# A helical minibinder against a bacterial acylphosphatase

The starting design was a 94-residue minibinder that laid its second and third helices against a bacterial acylphosphatase, covering a target helix and two nearby loops.

Target sequence: MTFKRWKLIISGRVQGVYYRASAQAQANELGIVGYTRNLADGNVEIVAEGNENQLKKLESWCREGPPAASVNSVEVEKQDVTGEFASFGIRR

Starting binder sequence: MEKEKLIELAEIVTKYSKIPKEIYKQFLEDAIEGRLNEDEVIAAFSVILSIKNLSEEDREKVKEIAKEFLELLRKGKIDKEIAKEVLEKLEKLQ

This is the structural model for those sequences.
């Protein structure tokens, strides 16, 4: 199993809809570590480390989001693993 | 709103899965900190109402609780101490 790191930028009506809390719950269920935060431009950022299968499942969820969200796009940037995370957190 | 209804909601979200429990936890924290608006209440309850196997009885209870919470929010009558007590109970439920 190869550990990987993806940065996801989620655009749409994605702030104020419990996107970050829902993403954290999804990541914990999948065994993914990293963080999520709201960006000043209205987007949500997720940085996630896990195996490719876990990350694909998280991405799939991100394109749907919680019920009140209206996701326009999810952009994925693959990055070098750092191993810096012990859990999946919400940052401000 | 009666504390007992908010505890009943804690029992409902804990019965079904971990995700609604985590959302309700964040919702109560937002209530305690005074960070809720109407859209956020609707968003949180929409997650809870999306529980895959939610019984019709529990669904109707959740809808009633959501409606009452929105009415109290509009009147500026959200009780932070009740929210704190419910959060403590929620964290102890399995």
């Amino acid at each position: 199993m190869t550990f990987k790191r993806w940065k996801l930028i989620i655009s749409g009506r994605v702030q104020g809809v419990y996107y970050r809390a829902s993403a954290q719950a999804q990541a914990n269920e999948l065994g993914i570590v990293g963080y999520t935060r709201n960006l000043a431009d209205g987007n949500v950022e997720i940085v996630a480390e896990g195996n490719e299968n876990q990350l694909k499942k998280l991405e799939s969820w991100c394109r749907e989001g919680p019920p009140a969200a209206s996701v326009n796009s999810v952009e994925v940037e693959k990055q070098d693993v750092t191993g810096e995370f012990a859990s999946f957190g919400i940052r401000r | 709103m009666e504390k007992e209804k908010l505890i009943e909601l804690a029992e409902i979200v804990t019965k079904y899965s971990k995700i609604p429990k985590e959302i309700y936890k964040q919702f109560l924290e937002d209530a305690i900190e005074g960070r809720l608006n109407e859209d956020e209440v609707i968003a949180a309850f929409s997650v809870i109402l999306s529980i895959k196997n939610l019984s019709e009885e529990d669904r109707e209870k959740v809808k009633e609780i959501a409606k009452e919470f929105l009415e109290l929010l509009r009147k500026g009558k959200i009780d932070k101490e009740i929210a704190k007590e419910v959060l403590e109970k929620l964290e102890k439920l399995q």

From binder helix 2, I19 rested on target A25, I23 on target Y18, A21 and S22, and Q26 on target Y18 and A21. Binder F27 also lay against Y18, and binder D30 hydrogen-bonded to it. From helix 3, A43, A44 and V47 met target V17, Y18 and P67, respectively. Binder R35, in a loop, sat near the like charge of target R92.

Every structure and binding outcome described here came from computation, not measurement. Each step made one replacement in the current lead, the best design up to that point, and was compared with it.

## Helix 2 and the target helix

The first step, Q26H, increased predicted affinity. Glutamine had leaned on target Y18 and A21, whereas histidine kept A21 and formed a hydrogen bond to target Q24. Binder I23 lost its contact with Y18, and binder V47 its contact with target P67. A rigid ring that offered both a flat surface and a polar nitrogen apparently outweighed those losses, and H26 was carried forward.

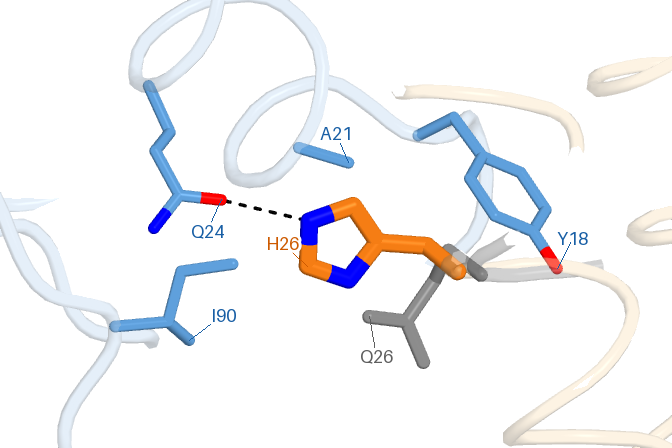
Q26H is shown with target Y18, A21, Q24 and I90, with the old side chain gray, the new one orange and target residues blue. Dashes in these pictures mark polar contacts in a single prediction; the text goes by what most predictions agree on, which may be fewer bonds.

E22Q, one turn earlier on the same helix, outperformed the current lead in silico. Both side chains lay against target A25, but glutamine added a hydrogen bond to target N28. An amide can donate hydrogen bonds as well as accept them, and removing a negative charge may also have helped near target E29. Q22 was kept.

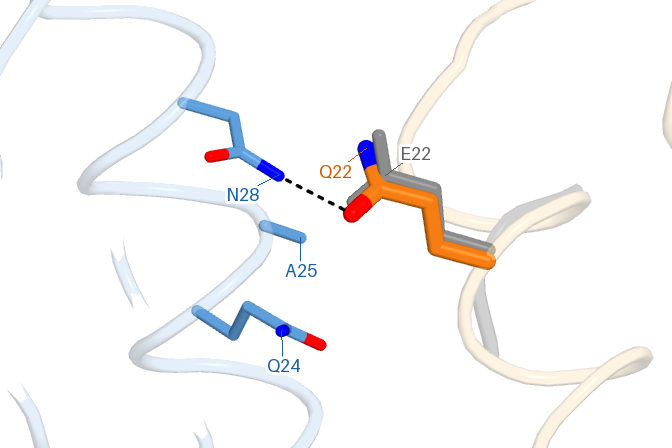
E22Q is shown with target Q24, A25 and N28.

## Around target V17 and Y18

A43D, in helix 3, was strongly disfavored by the calculation. Alanine had set its methyl group against target V17, and with aspartate the complex could not be modelled reliably. The likely difficulty was a larger, charged group pressed against a nonpolar surface, where it would shed water without gaining a partner.

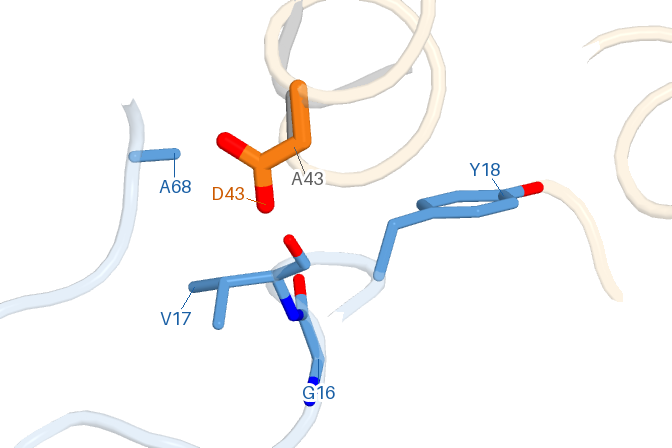
A43D is laid onto the earlier design's pose, with target G16, V17, Y18 and A68.

Predicted affinity rose with the neighboring replacement, A44F. Alanine and phenylalanine both contacted target Y18, but the ring offered the tyrosine a much broader nonpolar face. Binder F27 also settled back against Y18, while binder I23 drew away from target A21. Fuller aromatic enclosure of the tyrosine plausibly explained the gain, and F44 joined the lead.

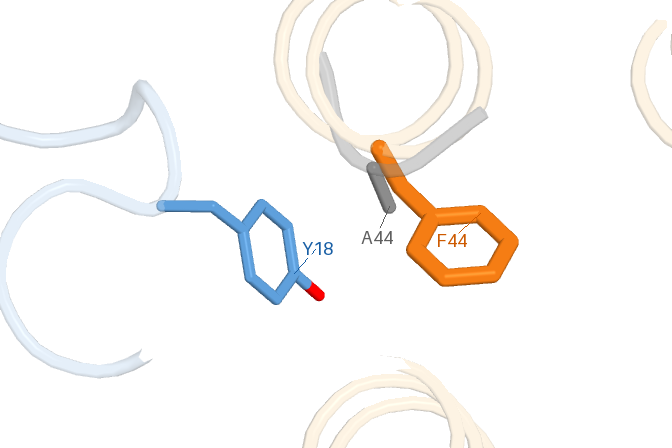
A44F is shown with target Y18.

## From the target helix to the proline loop

The next step, H26Q, restored the original residue in helix 2 and sharply decreased predicted affinity. Glutamine again touched target Y18 and A21, but the hydrogen bond to target Q24 was gone. The same preference had now appeared in both directions and in different backgrounds, supporting the inference that reaching Q24 was worth more here than another contact with Y18.

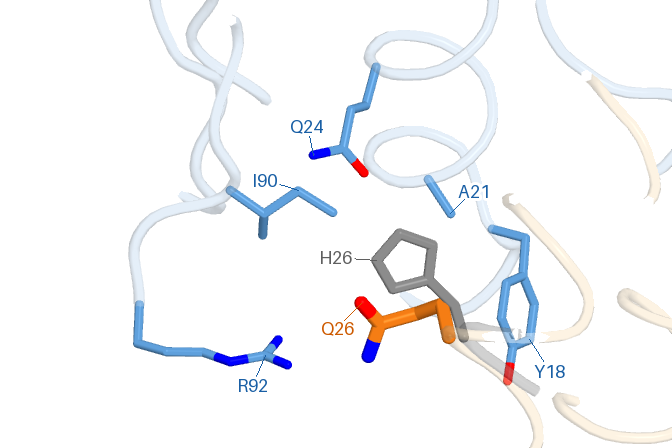
H26Q is shown with target Y18, A21, Q24, I90 and R92.

S46Q, in helix 3, left predicted affinity essentially unchanged. Serine and glutamine each rested against target P67, and the longer side chain found no new partner. Proline offers no side-chain hydrogen-bonding group, so the amide may have had little to add. The lead retained S46.

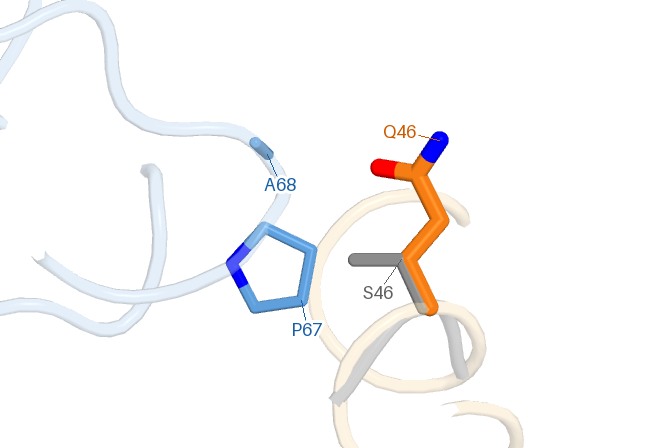
S46Q is shown with target P67 and A68.

## The aromatic rings beside target Y18

With F44P, the design underperformed badly in silico. The phenylalanine in helix 3 had covered target Y18, and the proline variant yielded no dependable binding arrangement. Proline removed the aromatic surface and also lacks the backbone hydrogen that a helix uses for bonding, so either poorer packing or a distorted helix could have been responsible.

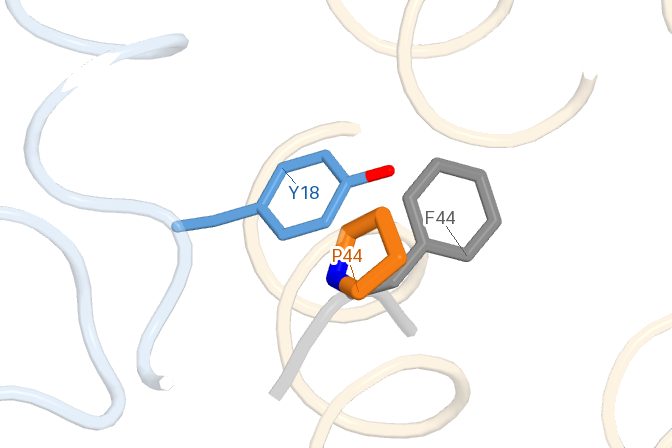
F44P is shown with target Y18.

The calculation also weighed heavily against F27L, in helix 2. Phenylalanine had lain against target Y18, but with leucine the binder's placement became uncertain. Since leucine is both hydrophobic and comfortable in helices, the result suggested that this position needed the size or flat shape of a ring.

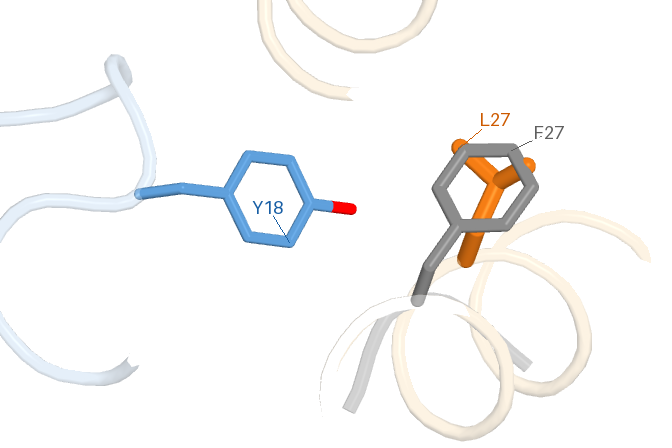
F27L is shown with target Y18.

## Helix 3 and the target loops

V47I was favored by the calculation. Valine had only grazed target S22, P66 and P67, whereas isoleucine, longer by one carbon, sat firmly against both prolines. Farther along the interface, binder Q22 gained a hydrogen bond to target E29. The added carbon probably filled a small gap and improved the seating of the binder as a whole. I47 passed into the current lead.

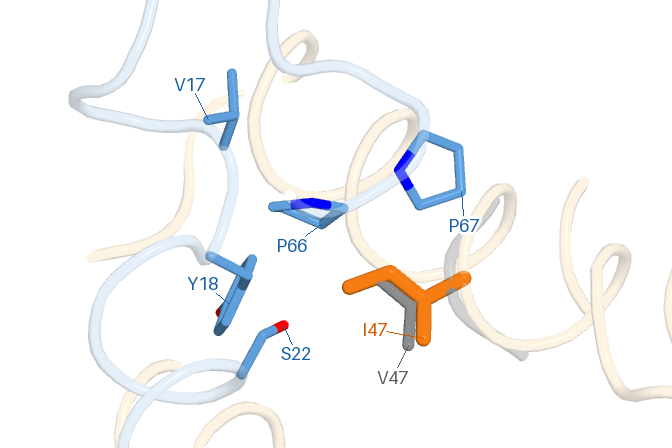
V47I is shown with target V17, Y18, S22, P66 and P67.

Predicted affinity fell steeply with E40Y, near the start of helix 3. Glutamate had rested against target G16, and the tyrosine variant could not be placed on the target with any assurance. Glycine lets a partner approach the backbone closely, so a bulky ring may have found no room where a flexible chain had fitted.

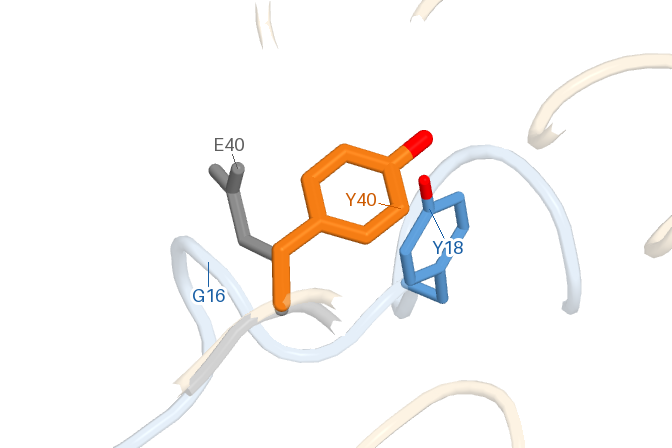
E40Y is laid onto the earlier design's pose, with target G16 and Y18.

I47A fell far short of the current lead in silico. Alanine still touched target P67 but no longer reached P66. In helix 2, binder K18 and I19 lost contact with target E29, and binder Q22 lost its hydrogen bond to that residue. Shortening this side chain seemed to unsettle the interface well beyond the prolines.

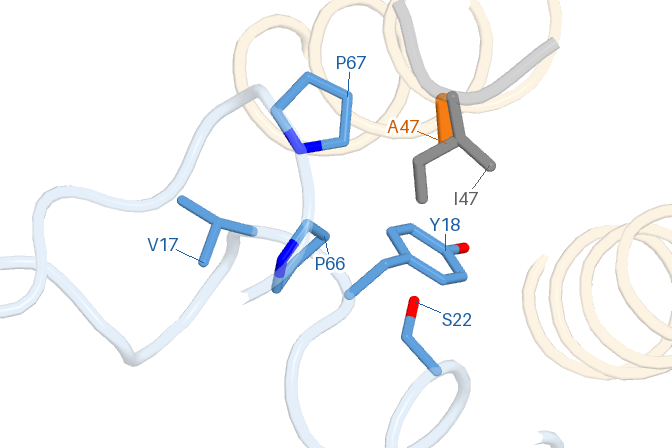
I47A is shown with target V17, Y18, S22, P66 and P67.

The subtler replacement I47L also brought a large decrease in predicted affinity. Leucine, like alanine, kept target P67 while giving up P66, and the bond from binder Q22 to target E29 again disappeared. Renewed contact between binder I23 and target A21 did not compensate. Leucine has the same atoms as isoleucine but branches farther from the backbone, so shape evidently mattered along with size.

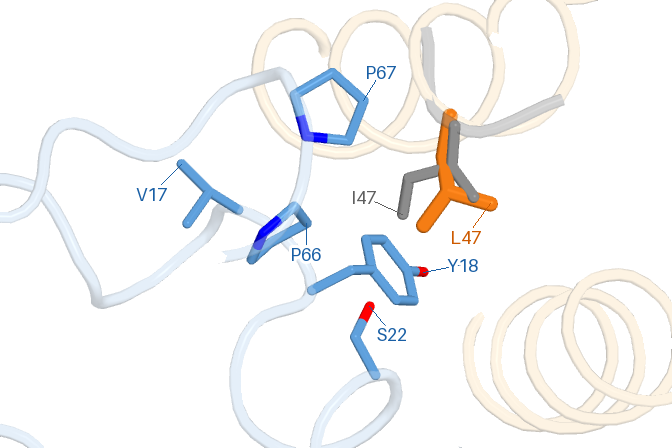
I47L is shown with target V17, Y18, S22, P66 and P67.

## The two ends of helix 2

D30H was heavily disfavored by the calculation. Histidine preserved aspartate's hydrogen bond to target Y18 and added packing against it, while binder I47 gained contact with Y18 and binder I23 with target A21. However, binder K18 and Q22 both let go of target E29. The local contacts did not explain the loss, although the larger residue may have shifted the helix or made a poorer bonding partner than a carboxylate.

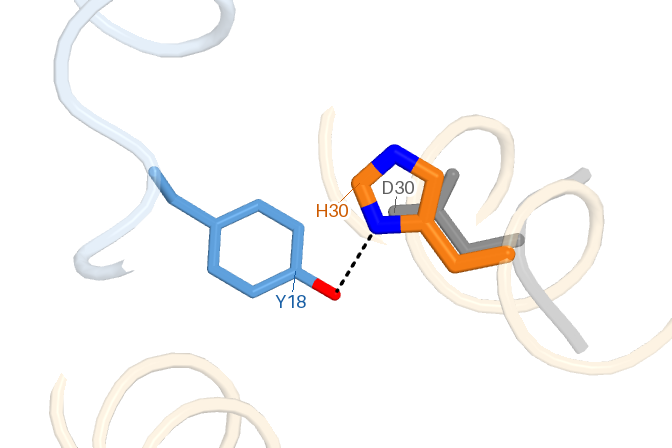
D30H is shown with target Y18.

At the other end of the helix, I19E greatly underperformed in silico. Isoleucine had lain across target A25 and E29, and no trustworthy complex emerged with glutamate. The replacement took away a nonpolar surface and introduced a negative charge near that of E29, both plausible penalties.

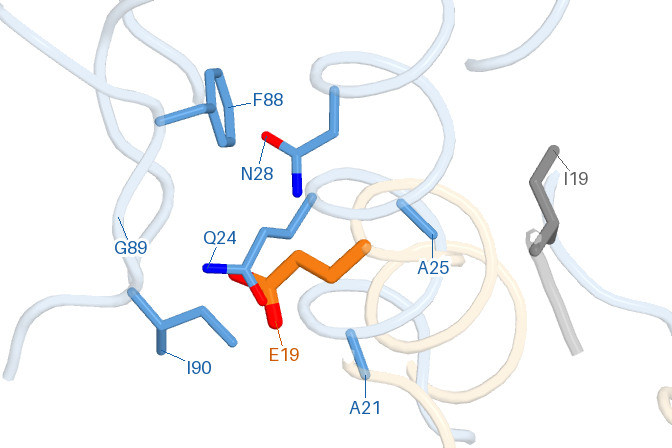
I19E is laid onto the earlier design's pose, with target residues including A21, Q24, A25, N28 and I90.

D30E preserved the charge, yet predicted affinity dropped sharply. Aspartate's hydrogen bond to target Y18 gave way to a glancing contact. Binder I23, H26 and I47 moved against Y18, but H26 lost its bond to target Q24, and binder E40 left target G16. Together with the histidine result, this suggested that a short carboxylate met the tyrosine at a distance that suited the rest of the interface.

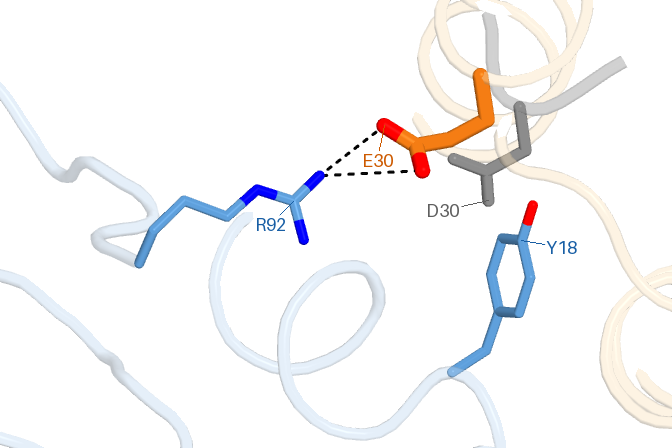
D30E is shown with target Y18 and R92.

## The surroundings of target Y18

F44N, in helix 3, was disfavored by a wide margin in the calculation. Once the phenylalanine against target Y18 became a small polar amide, the model offered no reliable arrangement of the two proteins. Both asparagine and proline are poorer helix formers than alanine or phenylalanine, so their results could reflect backbone effects as well as lost ring contact.

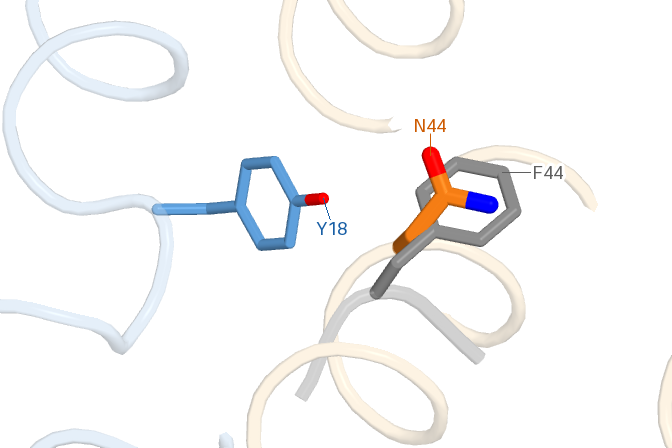
F44N is shown with target Y18.

L36W, in the loop between helices 2 and 3, decreased predicted affinity. Leucine had only brushed target Y18, and tryptophan did no more despite its size. Binder I47 gained contact with Y18, but binder K18 and Q22 lost their hold on target E29. The added bulk may have nudged the binder out of position without supplying useful surface.

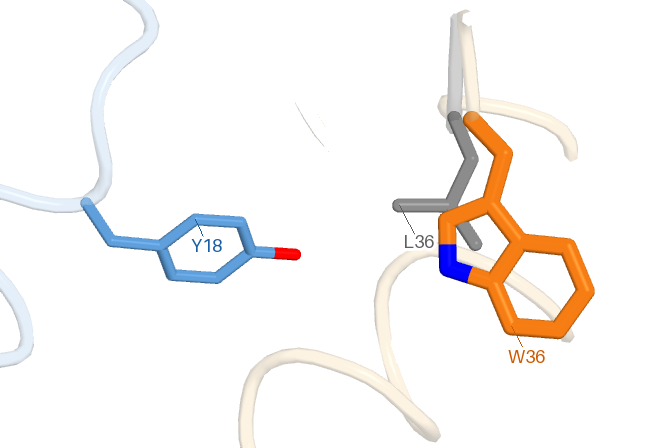
L36W is shown with target Y18.

## The assembled interface

The best design overall carried Q26H, E22Q, A44F and V47I. It far outperformed the starting design in silico, and its interface was predicted with confidence.

Final binder sequence: MEKEKLIELAEIVTKYSKIPKQIYKHFLEDAIEGRLNEDEVIAFFSIILSIKNLSEEDREKVKEIAKEFLELLRKGKIDKEIAKEVLEKLEKLQ

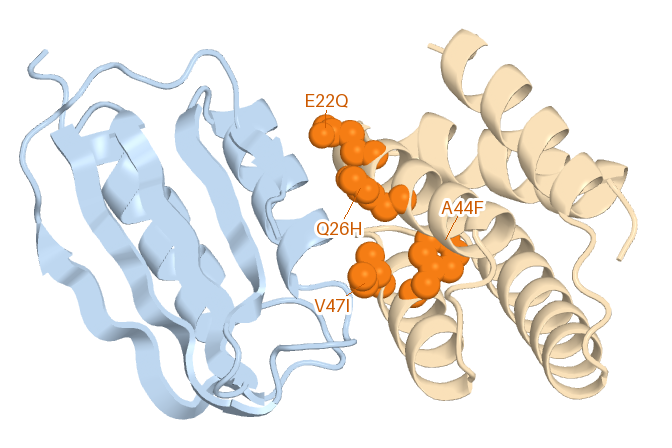
The whole final complex is shown with the target pale blue, the binder pale orange and the side chains that differ from the start as orange spheres.

The predictions favored a binder that surrounded target Y18 with aromatic rings at positions 27 and 44 and a short, hydrogen-bonding aspartate at 30. Along the target helix, they favored histidine at 26 to bond with Q24, glutamine at 22 to bond with N28 and E29, and nonpolar isoleucine at 19 over A25 and E29. Binder K18 and I23 completed this face, against target E29 and S22. On helix 3, the preferred residues were isoleucine at 47 across target P66 and P67, a small alanine at 43 against target V17, and glutamate at 40 beside target G16. Position 46 accepted serine or glutamine about equally.

The calculations argued against negative charge at binder positions 19 and 43, bulky rings at 36 and 40, proline or asparagine at 44, and a shortened side chain at 47. They also disfavored the seemingly conservative replacements F27L, I47L and D30E, which suggested that this target called for side chains of the proper length and shape as well as the proper chemical class.